Biochemist: The target is a DUF3077 domain-containing protein, and the binder is a 71-residue minibinder.

Target sequence: MTSSVKTLGIVTFAPCGDKDQSLFKVNPDIPVGEALEHASNLFHYAKKLMLDAALEPQGERYAWPAYYLCEMGKAVVDDLSQALLPEATVQLERS

Starting binder: SEEDKKEVIRILKRFAPDLLVIVKVAKKRGHDEILEKIINIIKGLANNLEEPDVKEIFEEALEEAKKIKNQ

Computed backbone of the complex, before any changes:
């Protein structure tokens, strides 16, 4: 058992509509290892897209997808950071 | 487990260099809107991550990103 930590599914991203609305949300109950592997790939390929954009006179077709992948990766990390915090040692104290 | 927590922290630390490459290229190529958005991503990560070592890495990345933006 690698970890009991799973995503909470409380972080949203891709702001749209009314000022406080977002289009997407992290799904709950995803094991931390799998979620982090996804986040790692999102940032890794965002970097590769941006490096490809550096080779083009106008690389917006690569730069915007790189941002979207980063936004997704941030949402996963933010949700997991909350999942790790609710398990804070203060909550696990026993007398 | 502590071993799993250490692996999570190690992986998180590697995200900052990737984001800084993105900042550098966005600045160099004049993608100003994307540059701002990535800086805000780094800022959000620095604010939201509580583990001291990881938080420090993203805080340092934020300061470097701000320097790159102002060049």
């Amino acid at each position: 058992m690698t970890s009991s930590v799973k995503t909470l599914g409380i972080v949203t991203f891709a702001p749209c509509g009314d000022k406080d609305q977002s289009l997407f949300k992290v799904n709950p109950d995803i094991p931390v290892g799998e979620a982090l592997e996804h986040a790692s790939n999102l940032f890794h390929y965002a970097k590769k897209l941006m490096l490809d954009a550096a080779l083009e006179p106008q690389g917006e077709r690569y730069a915007w997808p790189a941002y979207y992948l980063c936004e997704m990766g941030k949402a996963v990390v933010d949700d997991l950071s909350q999942a790790l915090l609710p398990e804070a040692t203060v909550q696990l104290e026993r007398s | 487990s502590e071993e799993d927590k250490k692996e999570v922290i190690r992986i998180l630390k590697r995200f900052a260099p990737d984001l800084l490459v993105i900042v550098k290229v966005a600045k160099k190529r004049g993608h100003d809107e994307i540059l701002e958005k990535i800086i805000n991503i780094i800022k959000g990560l620095a604010n939201n991550l509580e583990e001291p070592d990881v938080k420090e890495i993203f805080e340092e990345a934020l300061e470097e990103a701000k320097k790159i933006k102002n060049q």

What is the site like?

Structural biologist: It is mostly helical. Target residues Leu36, Phe43, Met50, Trp64, Tyr67 and Val77 offer a hydrophobic surface, accompanied by charged Lys47, Lys74 and Asp78. Two binder helices and their adjoining loops lie against it. All structures and binding effects here are computed estimates that experiments would have to confirm.

Biochemist: With the starting binder as the template, what does lysine in place of its Glu50 do?

Structural biologist: The modelled interface improves, and this mutant becomes the template. In this binder loop, glutamate rests against target Leu85, whereas lysine only grazes it. The charge reversal may help, but the contacts don't explain the gain.

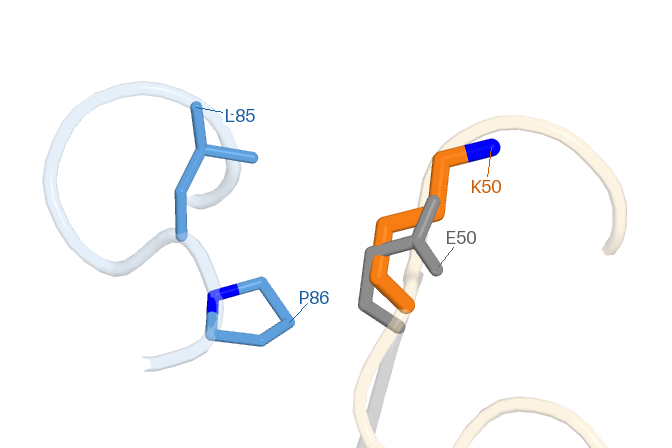
Lysine (orange) in place of binder Glu50 (gray), with target Leu85 and Pro86 in blue. Only one of the repeated predictions is pictured each time, with dashes for its possible hydrogen bonds; some don't hold up in repeat predictions, and the text doesn't count them.

Biochemist: And isoleucine in place of Phe15?

Structural biologist: The predicted effect is positive, so Ile15 joins the template. From the binder's first helix, phenylalanine touches target Ala39, Ser40, Phe43 and Val77, while isoleucine keeps only Ser40 and Phe43. The branched side chain may sit comfortably against Phe43, though the contacts alone don't show why it is preferred.

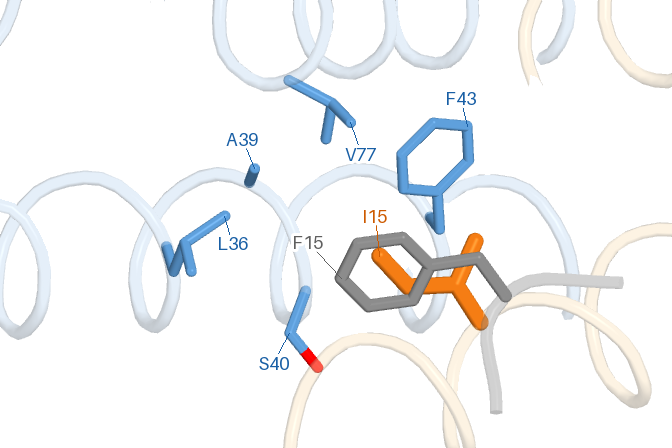
Isoleucine in place of Phe15, with target Ala39, Ser40, Phe43 and Val77.

Biochemist: What about arginine in place of Asp18?

Structural biologist: That mutant is far inferior by the score, and Asp18 stays. This first-helix aspartate lies against target Phe43 and forms a salt bridge with target Lys47. Arginine still touches both, reaches target His44 and hydrogen-bonds to target Ser40, but the bridge is gone, and binder Ile34 loses target Tyr67. Replacing an attraction to Lys47 with a like charge probably outweighs the new bonds.

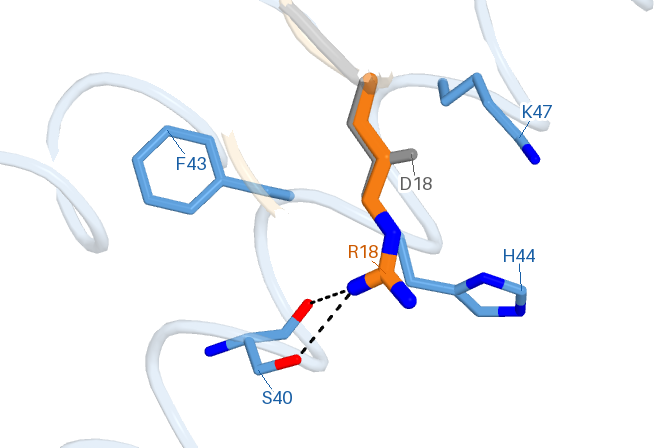
Arginine in place of Asp18, with target Ser40, Phe43, His44 and Lys47.

Biochemist: How does valine in place of Ile34 fare?

Structural biologist: It is about level by the score and is not kept. The shorter side chain, on the binder's second helix, retains target Ala63 and Trp64 but loses Tyr67. Binder Arg29 also drops a hydrogen bond to the backbone of target Ala54. Both losses seem tolerable.

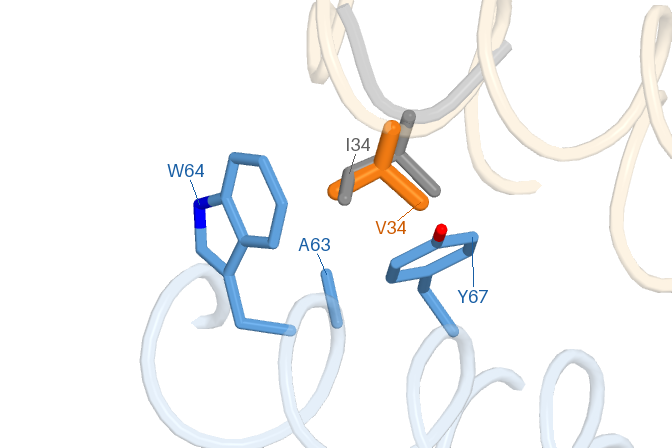
Valine in place of Ile34, with target Ala63, Trp64 and Tyr67.

Biochemist: Phenylalanine in place of His31?

Structural biologist: This mutant is superior by the score and becomes the template. In the loop between the binder's helices, histidine touches target Glu60 and Ala63. Phenylalanine adds target Met50, Ala53 and Gly59, suggesting that a larger, less polar ring fills this patch better. Binder Arg29 gains a hydrogen bond to the backbone of target Ala53, although binder Ile34 loses target Tyr67.

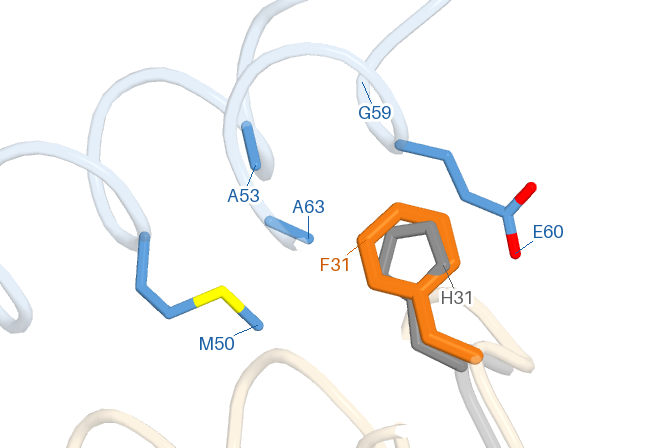
Phenylalanine in place of His31, with target Met50, Ala53, Gly59, Glu60 and Ala63.

Biochemist: What happens with alanine in place of Glu33?

Structural biologist: The predicted effect is neutral, so the template stands. Either residue meets target Trp64 from the second helix, which suggests that the carboxylate is dispensable. Elsewhere, binder Ile11 loses contact with target Glu37.

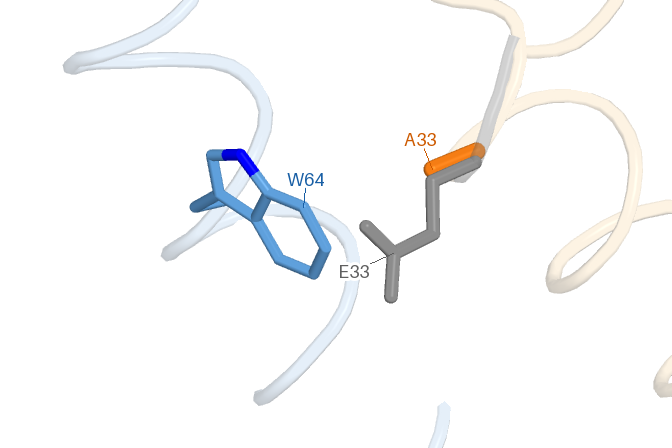
Alanine in place of Glu33, with target Trp64.

Biochemist: And tyrosine in place of Ile11?

Structural biologist: The modelled interface holds steady, and Ile11 remains. Isoleucine on the first helix lies against target Leu36 and Glu37, and tyrosine extends to Ser40 as well. Binder Glu7 also ceases to sit near the like charge of target Glu37, without a net benefit.

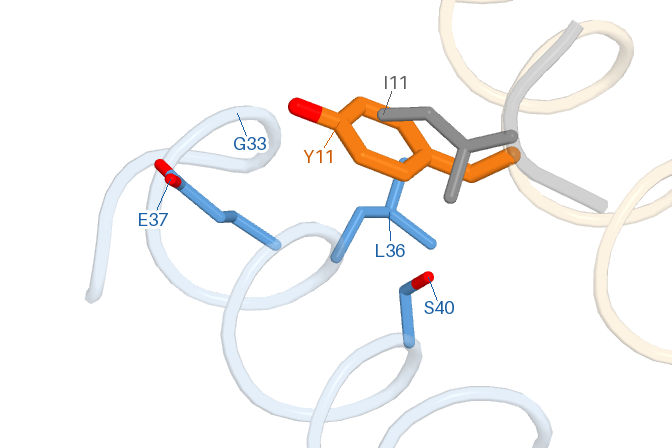
Tyrosine in place of Ile11, with target Leu36, Glu37 and Ser40.

Biochemist: Methionine in place of Leu45?

Structural biologist: The two are comparable by the score, so leucine stays. Both contact target Lys74 and Val77 from the second helix, and methionine also reaches target Phe43. The cost of ordering a more flexible chain may offset that reach.

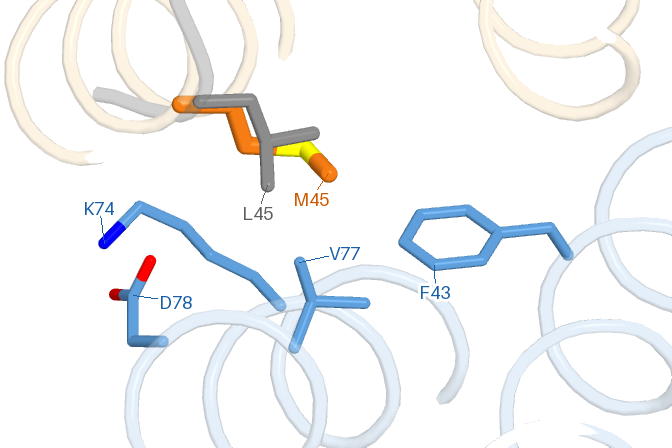
Methionine in place of Leu45, with target Phe43, Lys74 and Val77.

Biochemist: What does asparagine in place of Glu33 do?

Structural biologist: It has little predicted effect and is set aside. The shorter, neutral amide touches target Trp64 as glutamate does, while binder Lys50 loses its contact with target Leu85.

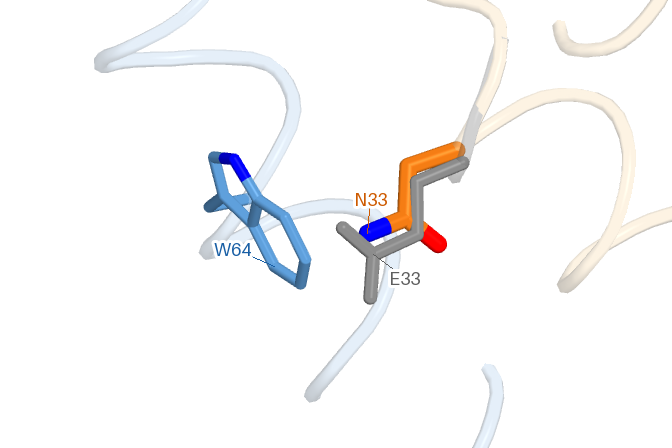
Asparagine in place of Glu33, with target Trp64.

Biochemist: How about tyrosine in place of Gly44?

Structural biologist: The modelled interface deteriorates, so the template keeps glycine. This second-helix position scarcely reaches target Lys74, whereas tyrosine lies against target Lys74 and Asp78 and hydrogen-bonds to the latter. However, binder Leu45 loses Lys74, and binder Asn48 loses its own hydrogen bond to Asp78. The ring appears to displace its neighbours' useful interactions.

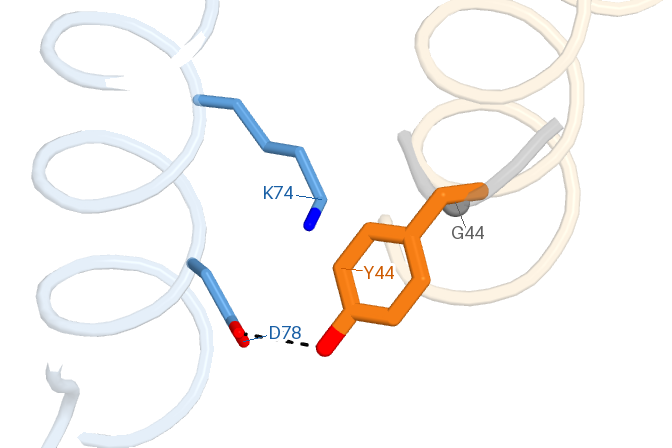
Tyrosine in place of Gly44, with target Lys74 and Asp78.

Biochemist: Arginine in place of Lys37?

Structural biologist: The predicted effect is negligible, and lysine remains. Both lie along target Trp64 and Tyr67 from the second helix, and either long, positive side chain plausibly suits those aromatic rings.

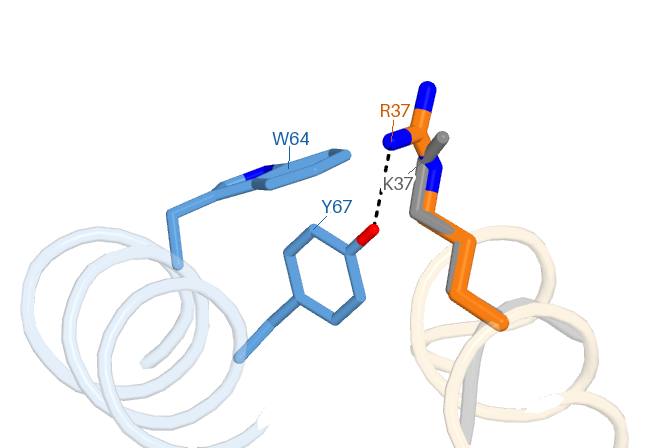
Arginine in place of Lys37, with target Trp64 and Tyr67.

Biochemist: And aspartate in place of Asn40?

Structural biologist: That substitution is neutral by the score and is not adopted. Both residues, on the second helix, only brush target Lys74, so the new negative charge is probably too distant to pair with it.

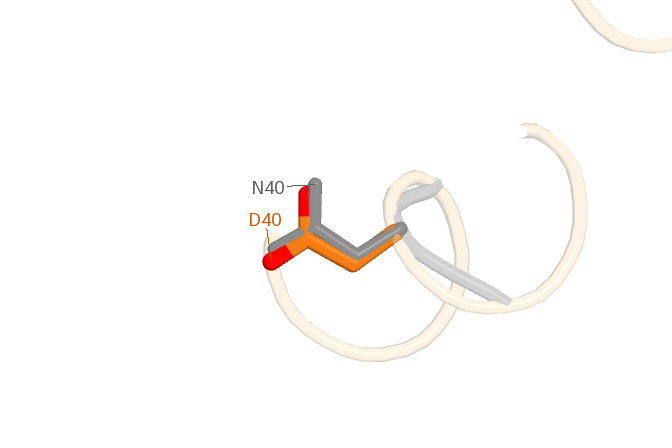
Aspartate in place of Asn40, with no target residue close enough to be drawn.

Biochemist: What about isoleucine in place of Val25?

Structural biologist: The modelled interface is about as good as before, so valine stays. From the first helix, both touch target Met50 and Ala54. Isoleucine adds target Leu51, but binder Val21 loses it, so the contact seems merely to change hands.

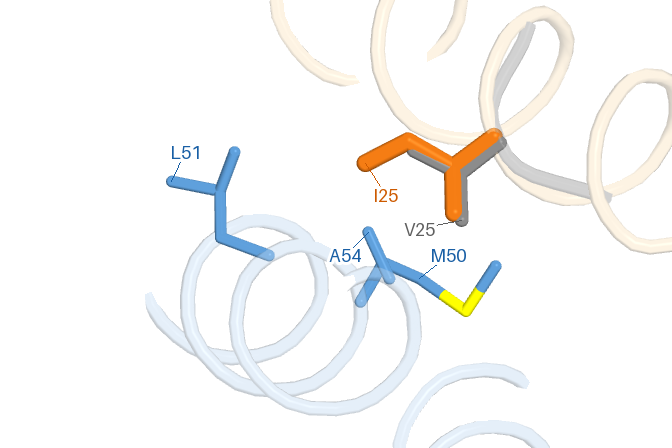
Isoleucine in place of Val25, with target Met50, Leu51 and Ala54.

Biochemist: Tyrosine in place of Val8?

Structural biologist: By the score it roughly matches the template, which is retained. This first-helix valine touches target Leu36 and Leu84. Tyrosine adds target Val77, Leu80 and Ser81, with a hydrogen bond to the Val77 backbone. Other contacts shift both ways: binder Asn48 settles against target Asp78, for instance, while binder Leu49 loses Val77. The gains and losses may cancel.

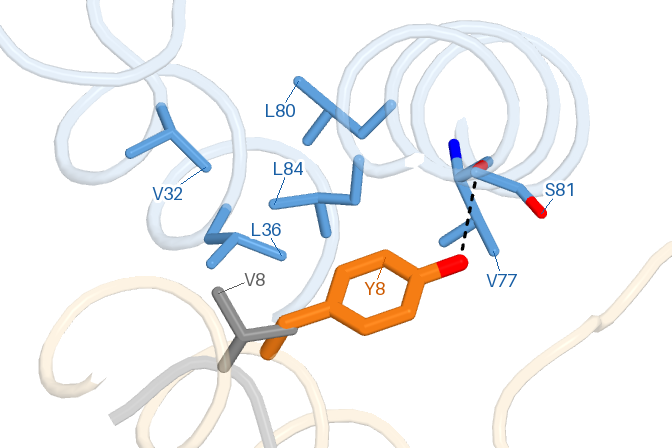
Tyrosine in place of Val8, with target Leu36, Val77, Leu80, Ser81 and Leu84.

Biochemist: How does methionine in place of Asp4 fare?

Structural biologist: The predicted effect is neutral, and aspartate stays. Near the start of the binder's first helix, aspartate just skims target Ser3, while methionine meets target Thr2, Val5 and Val32. Contacts around the target's possibly mobile N-terminus may be worth little.

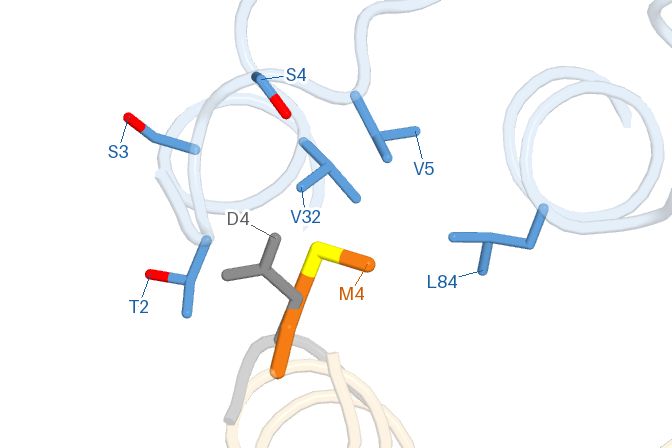
Methionine in place of Asp4, with target Thr2, Ser3, Val5 and Val32.

Biochemist: And glutamine in place of Glu33?

Structural biologist: The modelled interface neither improves nor deteriorates appreciably, so the template stands. Glutamine preserves the contact with target Trp64, as alanine and asparagine do. Neither length nor negative charge seems important here.

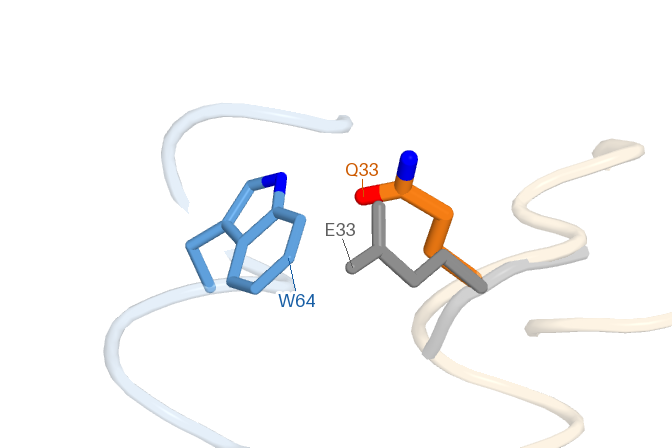
Glutamine in place of Glu33, with target Trp64.

Biochemist: Isoleucine in place of Leu12?

Structural biologist: It is about equal by the score and is not carried forward. Leucine on the first helix spans target Leu36 and Val77, while isoleucine keeps only Val77. Binder Asn48 gains contact with target Asp78, perhaps compensating.

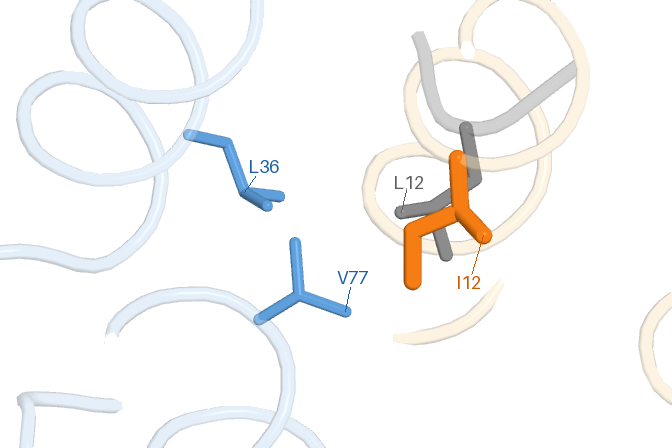
Isoleucine in place of Leu12, with target Leu36 and Val77.

Biochemist: What does tyrosine in place of Ile15 do?

Structural biologist: There is little predicted effect, so isoleucine remains. In this template it touches only target Phe43. Tyrosine adds target Ala39, Ser40 and Val77 and hydrogen-bonds to the backbone of target Leu36, while binder Leu19 gains target Cys70 and binder Ile11 loses target Glu37. A ring evidently can fit, so size alone is unlikely to explain isoleucine's advantage over phenylalanine.

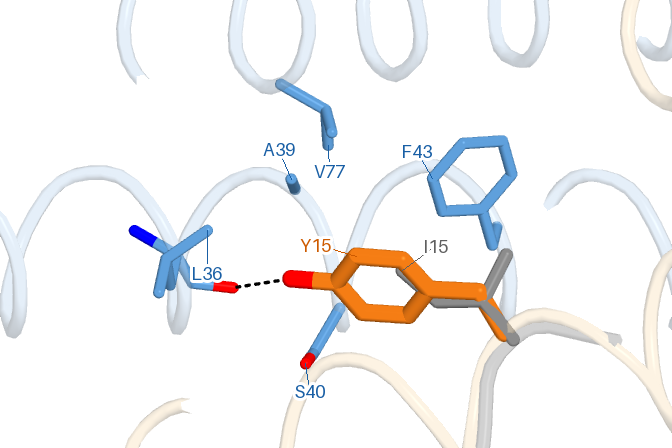
Tyrosine in place of Ile15, with target Leu36, Ala39, Ser40, Phe43 and Val77.

Biochemist: How about serine in place of Ile11?

Structural biologist: The mutant is on a par with the template by the score and is not kept. Isoleucine's contacts with target Leu36 and Glu37 dwindle to a faint touch on Leu36, and binder Glu7 no longer sits close to Glu37. With both serine and tyrosine tolerated, this position seems permissive.

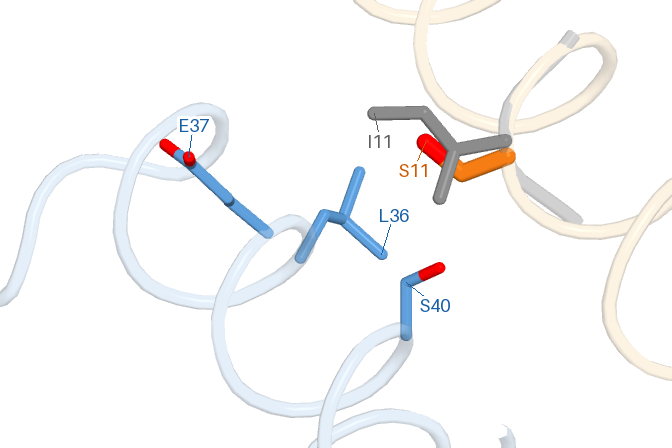
Serine in place of Ile11, with target Leu36, Glu37 and Ser40.

Biochemist: Which design is best overall?

Structural biologist: The template carrying Ile15, Phe31 and Lys50. It is far superior to the start by the score, and its interface is predicted with confidence.

Its sequence is: SEEDKKEVIRILKRIAPDLLVIVKVAKKRGFDEILEKIINIIKGLANNLKEPDVKEIFEEALEEAKKIKNQ

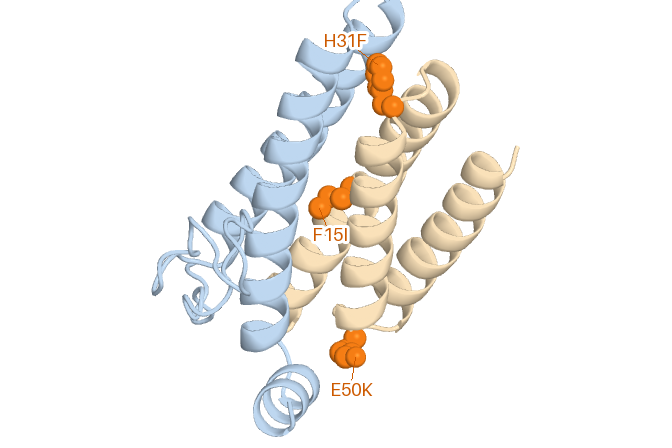
The final complex, with the target pale blue, the binder pale orange and the substituted side chains as orange spheres.

Biochemist: So what does this target want from a binder?

Structural biologist: The predictions favor a hydrophobic face with well-placed polar partners. Binder Val8, Leu12, Leu45 and Leu49 cover the region around target Leu36 and Val77. Binder Leu19, Ile22 and Val25 run from target Phe43 to Ala54, and binder Ile34, Lys37, Ile38 and Ile41 cover target Trp64 and Tyr67. Binder Arg29 and Asn48 supply hydrogen bonds.

The clearest predicted preferences in the binder are aspartate at 18 opposite target Lys47, phenylalanine at 31 beside target Met50, isoleucine or tyrosine at 15, and lysine over glutamate at 50. Positions 11 and 33 accept varied side chains. The predictions argue against arginine at 18, and against a bulky ring at 44 that competes with binder Asn48 for target Asp78. They favor preserving those polar pairings over adding contacts at their expense.